Designing a minibinder against a WbuC family cupin

The starting design is a 79-residue minibinder that lays its fourth strand and first helix against the N-terminal region of its target, a cupin fold metalloprotein of the WbuC family from Rhodospirillales.

Target sequence: MAESIFNTQAILSVTPEIIDDLKQRAEKSPYRRFRLCMHYSVEDLTQEMIIVCCGDSYMPPHRHPKGKSESYHVMEGSMTVYFFDDDGKVRQKLEMAAFGSEKPCIYRLSEPTWHMPVPSSEWLVYHETYSGPFDRDVDVEPPEWLPDSCDGEAVARFIERVKAT

Starting design: GKKRREKVKAKLELSNGKKLELELTVVSYSEAINEADVEIEASEPVDFEEAFEVGDAAAKIIKEKFGLEDMEFWFYFKR

A model of the two together, with the target as the first chain:
């Protein structure tokens, strides 16, 4: 099963039916998430996607290069974005929720910063934008202090430590 | 992570009866985060609903051909 899909239409609207389809795919995914990329390819100058996460989806900490920015817009549910120093210590967190609460629904990150989005609801649906063009080798940098992603117990302990901060 | 231009060709019949010839190109990947971008060239245009079925077939083909069972694939269509 694919874990993401790219748009093929000149005009795309994201309906509740599409969101429900993305949720069904997220539940079956080993990553517990699924992405609709609204742009055509990695070459597009505006990269944007609808990301649907189950509450247990793990999206590791990462950083983007200087000159690249991103934003998140929470459409359904809630998340906490954790920010880290170079040593892997949590320096800040941002609690976000869908529009209509007292929490922010949109954030923008404009400078290279270690960050990790963590779902805090049963379902999280958000829109992400990112500066293209995109190169997987360059645009996503993992920090040196991450647990082995194949070691589920190490990942669970890491997440528990981050949340206890 | 490295850029690659590994290619594989396949034939696919969709559930609606449409028959496609596909060329799949691994355009980049990162071992550090276990993610790869794959370009799909289809013999004729696919609509949005067809794209899900093509993406699922492409994922199976790439994982089997290149032994990349633990890698997350991002599929896009060549225009």
């Amino acid at each position: 099963m694919a874990e993401s899909i790219f748009n093929t239409q000149a005009i795309l609207s994201v309906t509740p039916e599409i969101i429900d389809d993305l949720k069904q795919r997220a539940e079956k995914s080993p990553y517990r998430r699924f992405r609709l990329c609204m742009h055509y390819s990695v070459e597009d100058l505006t990269q944007e996607m609808i990301i649907v996460c189950c509450g247990d989806s793990y999206m590791p900490p990462h950083r983007h290069p200087k000159g690249k920015s991103e934003s998140y817009h929470v459409m359904e549910g809630s998340m906490t974005v954790y920010f880290f120093d170079d040593d892997g210590k949590v320096r800040q967190k941002l609690e976000m929720a869908a529009f209509g609460s007292e929490k922010p629904c949109i954030y923008r990150l404009s400078e290279p910063t270690w960050h990790m989005p963590v779902p805090s609801s049963e379902w999280l649906v958000y829109h992400e934008t990112y500066s293209g063009p995109f190169d997987r080798d360059v645009d996503v940098e993992p920090p040196e202090w991450l647990p082995d992603s194949c070691d589920g117990e190490a990942v669970a302990r890491f997440i528990e430590r981050v949340k206890a901060t | 992570g490295k850029k690659r231009r590994e290619k594989v060709k396949a034939k696919l019949e969709l559930s609606n009866g449409k028959k496609l010839e596909l060329e799949l190109t691994v355009v980049s990947y990162s071992e550090a985060i276990n993610e790869a971008d794959v370009e799909i060239e289809a013999s004729e245009p696919v609509d949005f609903e067809e794209a899900f079925e093509v993406g699922d077939a492409a994922a199976k083909i790439i994982k089997e051909k290149f032994g990349l069972e633990d890698m997350e694939f991002w599929f896009y269509f060549k225009r």

On the binder's strand 4, W74 rests among target F6, R35, C37, M49 and R136. From helix 1, F48 and F52 reach a largely hydrophobic surface, while binder S30, I33, E35 and D37 gather around target R136.

All structures here are modelled, and every effect on binding is a computed estimate that no experiment has checked. Each trial edits the binder that is the running best, initially the starting design, and is compared with it.

1. What happens with E to Y at position 72 and Y to I at position 76, both on strand 4? Result: The pair is predicted to be very damaging. Beforehand, E72 forms salt bridges with target R33 and R35, and Y76 lies against target F6, S41 and V42. The edited binder cannot be placed reliably, so lost charge pairing is only a possible cause.

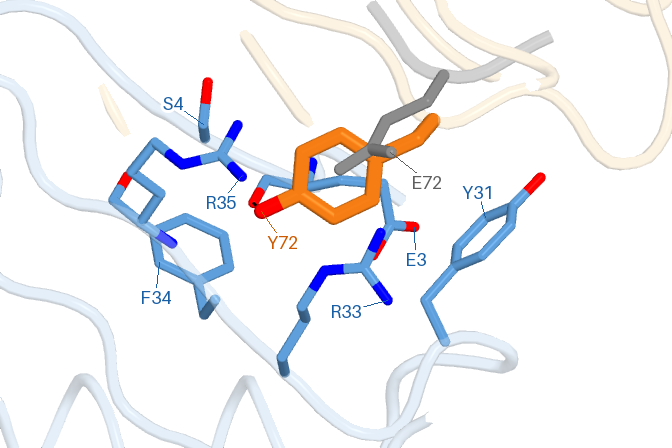
E to Y at position 72 near target Y31, R33 and R35, with the old side chain gray, the new one orange and target residues blue. In every panel, a dashed line is a polar contact in that particular model; only those that persist from model to model count as bonds in the text.

2. What about F to V at position 75 and Y to Q at position 76, on the same strand? Result: The design is predicted to bind much more tightly and becomes the running best. Where F75 touches target A2, V75 makes backbone hydrogen bonds with target S4 and F6. Q76 stays against target F6 and S41 and hydrogen bonds to the V42 backbone. Binder F73 also gains a backbone bond with target E3, suggesting that the smaller side chains together let the strands pair more fully.

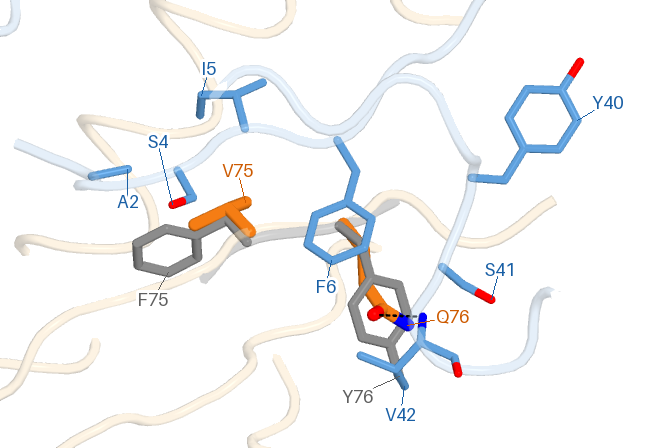
F to V at position 75 and Y to Q at position 76, with target S4, F6 and V42.

3. How does the binder fare with S to L at position 30 on strand 2 and F to Y at position 52 on helix 1? Result: It scores far below the running best. L30 adds contact with target V140, but binder I33 loses target R136 and P142. Y52 keeps target I5, R25 and F34 while losing L22. Crowding at position 30 or a hydroxyl in a greasy site could be responsible.

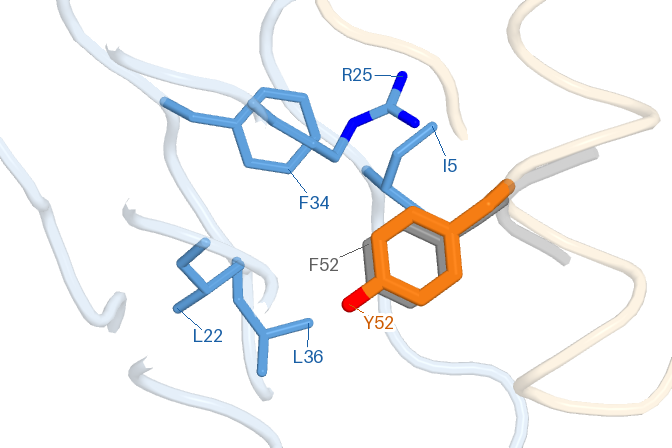
F to Y at position 52, with target I5, L22, R25 and F34.

4. What follows from A to E at position 32 and I to S at position 33, in the loop after strand 2? Result: The edits are predicted to diminish binding. A32 leans on target P142, and I33 covers target R136, V140 and P142, whereas their polar replacements only graze the surface. This patch appears to suit nonpolar contact.

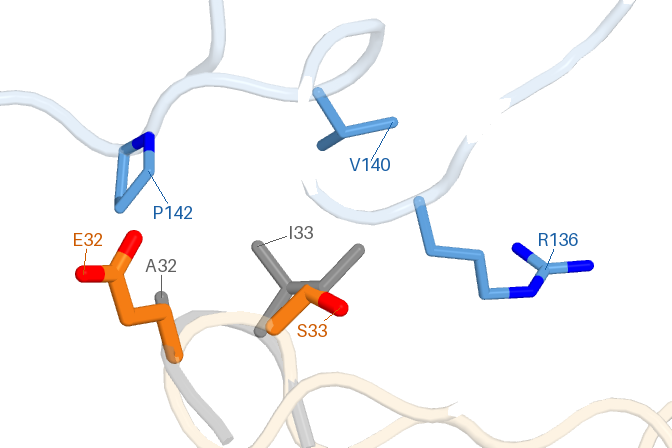
A to E at position 32 and I to S at position 33, with target R136, V140 and P142.

5. Do D to S at loop position 70 and F to L at position 77 on strand 4 make a difference? Result: This design is predicted to bind more weakly. Position 70 keeps its backbone hydrogen bond to target Y31, and position 77 still touches target T8, so the contacts leave the decline unexplained.

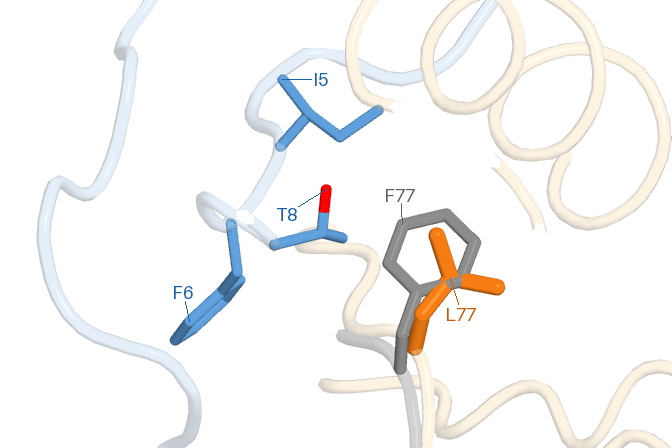
F to L at position 77, with target I5, F6 and T8.

6. What comes of F to L at position 48 on helix 1 and V to F at position 75? Result: The pair is predicted to be tolerated, with no clear gain, and is not kept. F48 spans target Q9, L12, I18 and L36, of which L48 retains only L36. F75 preserves the backbone bonds to target S4 and F6 and adds contact with A2 and I5, which may offset that loss.

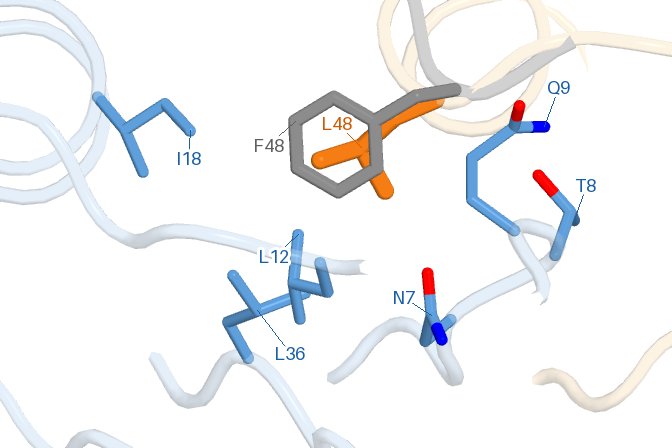
F to L at position 48, with target Q9, L12, I18 and L36.

7. And A to H at position 59 on helix 1, with E to A at position 72? Result: The modelled interface deteriorates sharply. A72 cannot form the salt bridges to target R33 and R35. The larger H59 hydrogen bonds to the backbone of target M1, while binder K63 loses its links to target M1 and E3. Both lost charge pairing and crowding are plausible causes.

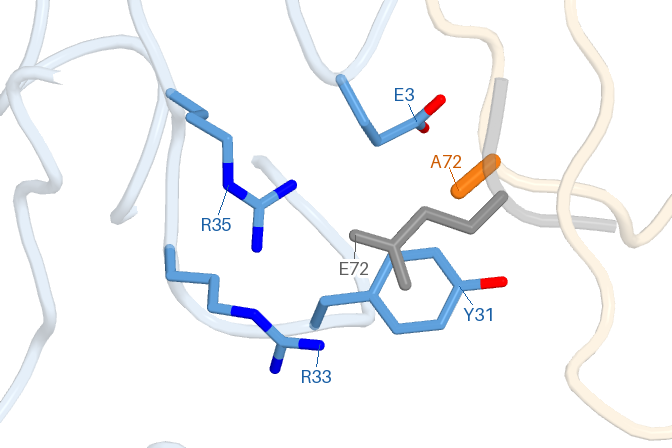
E to A at position 72, with target E3, Y31, R33 and R35.

8. What is the effect of K to R at loop position 3 and F to V at position 73 on strand 4? Result: The edits are predicted to boost binding, and both join the running best. Neither K3 nor R3 holds a lasting target contact, and V73 keeps the backbone bonds to target E3 and S4. Binder G1 gains a backbone hydrogen bond to target D135. Valine's preference for strands may help, but contacts at the edited positions do not explain the gain.

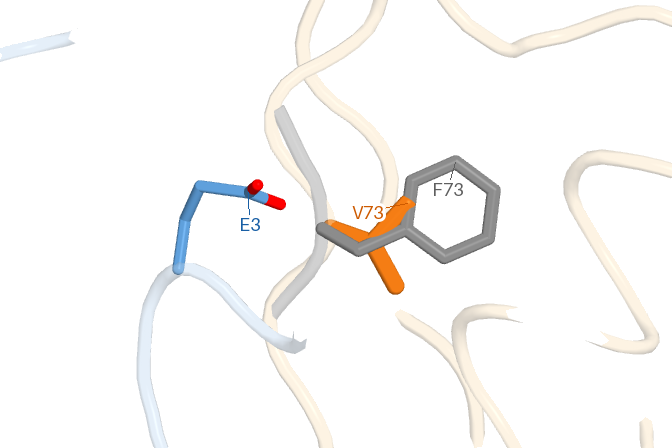
F to V at position 73, with target E3.

9. How do S to Y at position 30 and F to H at position 77 turn out? Result: Much weaker binding is predicted. Y30 reaches target D137 as well as R136, and H77 stays on target T8. However, binder A32 leaves target P142, and binder G1 and V46 lose backbone bonds to target D135 and T8, respectively. As in trial 3, bulk at position 30 may displace its neighbours, though the more polar H77 could contribute.

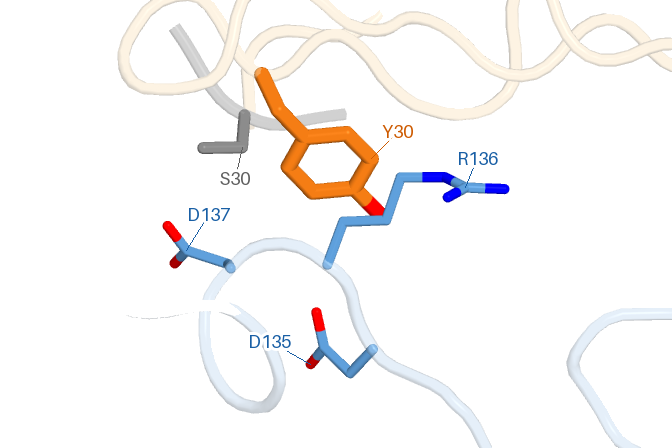
S to Y at position 30, with target D135, R136 and D137.

10. What if F to L at position 77 comes with R to I at position 79, the binder's last residue? Result: The design scores about level with the running best, which stands. L77 shifts from target T8 to F6, and I79 rests on target Y40 as R79 does. New contacts from binder I40 and V46 to target F6 may balance backbone bonds lost elsewhere.

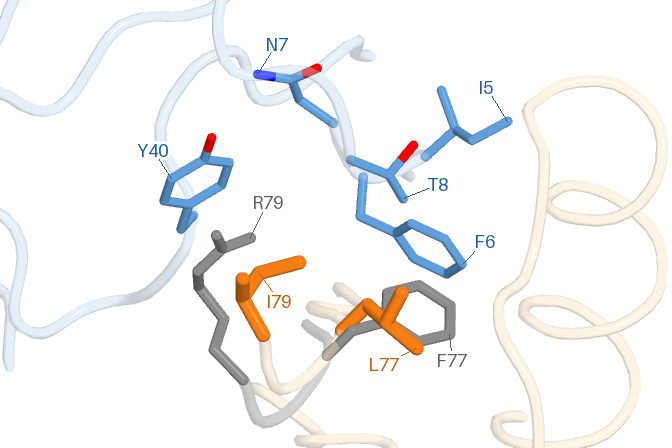
F to L at position 77 and R to I at position 79, with target F6, T8 and Y40.

11. Where do Y to E at position 29 on strand 2 and A to G at position 32 lead? Result: Predicted binding is essentially unchanged, and neither edit is kept. Position 29 only brushes the target either way, and G32 gives up most of the contact with target P142. That contact seems dispensable, pointing to I33 as the likelier source of the loss in trial 4.

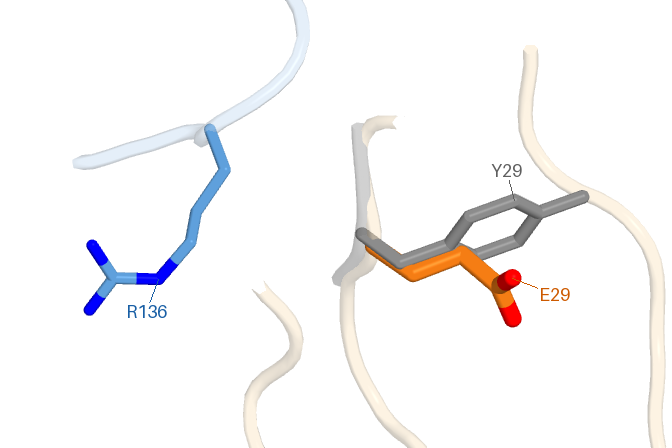
Y to E at position 29, with target R136.

12. What do E to W at position 35 on strand 3 and Q to E at position 76 bring? Result: They are predicted to diminish binding greatly. W35 still touches target R136 but forfeits the salt bridge. E76 remains against target F6 and S41 without the hydrogen bond to the V42 backbone, probably because a carboxylate lacks glutamine's donor group. Either loss could matter.

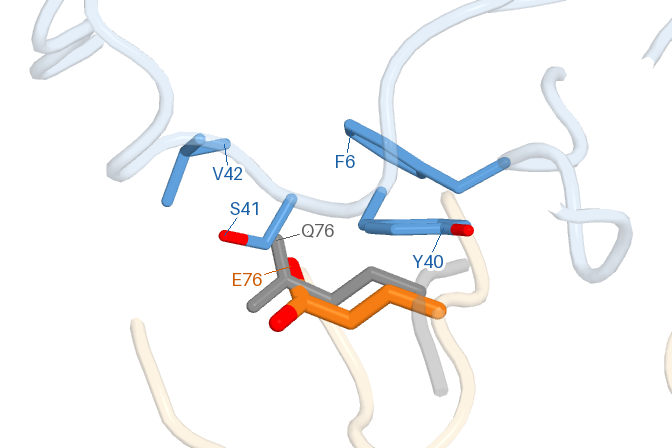
Q to E at position 76, with target F6, S41 and V42.

13. How about E to Y at position 35 with D to S at position 70? Result: The design scores far below the running best. S70 keeps the backbone bond to target Y31, while Y35 lies against target R136 with no charge to pair. Binder E72 picks up a salt bridge to that arginine, but binder S30, A32 and I33 all shed contacts, as in trial 12. E35 may therefore organize this whole patch.

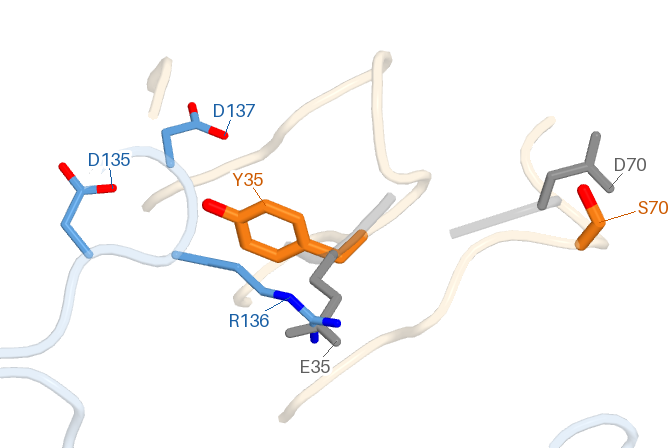
E to Y at position 35 and D to S at position 70, with target D135, R136 and D137.

14. What happens with D to S at position 56 on helix 1 and V to I at position 75? Result: The modelled interface deteriorates. D56 forms a salt bridge with target R25 and a hydrogen bond to the target A2 backbone, and S56 makes neither. I75 preserves the strand pairing and adds contact with target I5, so the missing aspartate is the likelier cause.

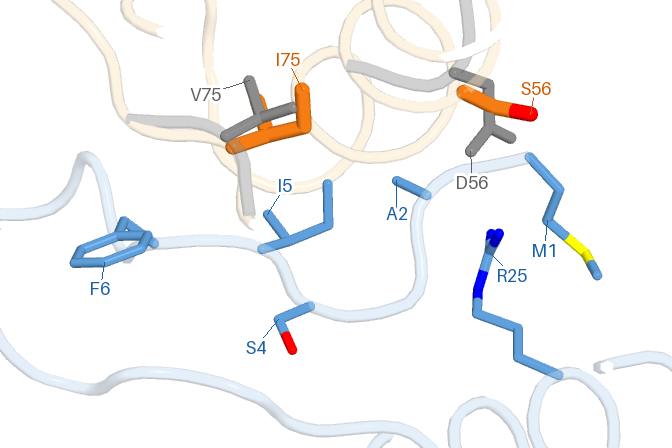
D to S at position 56 and V to I at position 75, with target A2, I5 and R25.

15. How does the design respond to V to F at position 75 and Q to Y at position 76? Result: It is predicted to bind far more weakly. F75 touches target A2 and loses the backbone bonds to S4 and F6, while Y76 contacts target V42 without a hydrogen bond. Since F75 keeps those backbone bonds beside Q76 in trial 6, the trouble probably lies with tyrosine or with the two rings together.

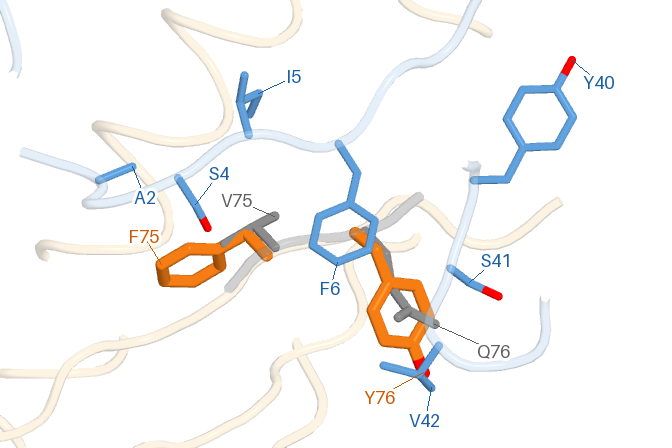
V to F at position 75 and Q to Y at position 76, with target S4, F6 and V42.

16. What of E to A at position 35 and A to I at position 59? Result: The combination is predicted to be highly damaging. A35 loses the salt bridge to target R136, this time without adding bulk. I59 reaches target M1 as well as A2, and binder K63 loses its bond to that methionine's backbone, as it does alongside H59. Both edits may contribute.

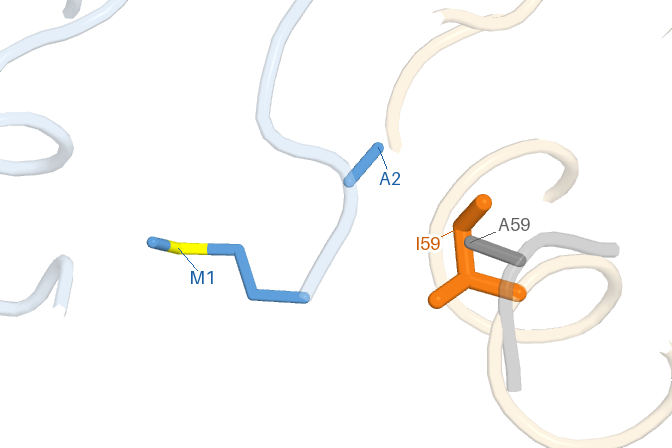
A to I at position 59, with target M1 and A2.

17. What follows from V to F at position 73 and W to F at position 74? Result: The design scores below the running best. F73 keeps the backbone bonds, while F74 retains target S4, F6, R35 and R136 but no longer reaches C37 or M49. The smaller ring probably fills this pocket less well, although undoing an edit from trial 8 may also count.

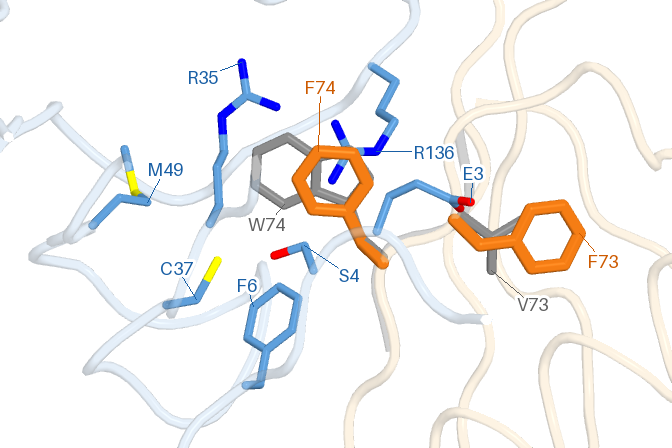
V to F at position 73 and W to F at position 74, with target E3, F6, C37 and M49.

18. How do F to L at position 48 and Q to M at position 76 fare? Result: They are predicted to be tolerated, without advantage, and the running best stands. L48 only skims the hydrophobic patch that F48 covers. M76 lies against target F6, S41 and V42 with no hydrogen bond, suggesting that a flexible, unbranched side chain can serve here through packing.

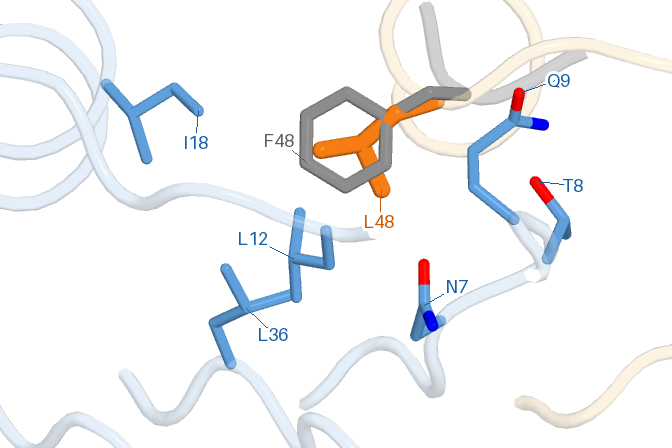
F to L at position 48, with target Q9, L12, I18 and L36.

The overall best design comes from trial 8 and is predicted to bind much more tightly than the start, with a confidently modelled interface. It carries K to R at position 3, F to V at positions 73 and 75, and Y to Q at position 76.

Final design: GKRRREKVKAKLELSNGKKLELELTVVSYSEAINEADVEIEASEPVDFEEAFEVGDAAAKIIKEKFGLEDMEVWVQFKR

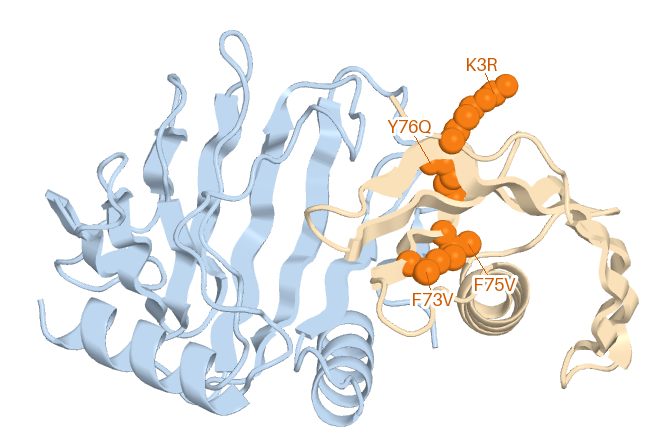
The whole final complex, with the target pale blue, the binder pale orange and side chains that differ from the start as orange spheres.

The predictions favor a binder whose strand 4 pairs, backbone to backbone, with target E3, S4 and F6. Valine suits binder positions 73 and 75, tryptophan at 74 reaches target C37 and M49, and position 76 suits glutamine or tolerates methionine. Around this strand they favor acidic side chains facing the target's arginines: binder E35 at target R136, binder D56 at target R25, and binder E72 at target R33 and R35. Binder I33 and F52 supply nonpolar contact, while positions 29, 32, 48 and 79 appear more forgiving.

Because the edits come in pairs, these single-position preferences are inferences. With that caution, the predictions argue against removing those acids, enlarging binder S30 or A59, making I33 or F52 more polar, shrinking W74, or placing tyrosine, isoleucine or glutamate at position 76.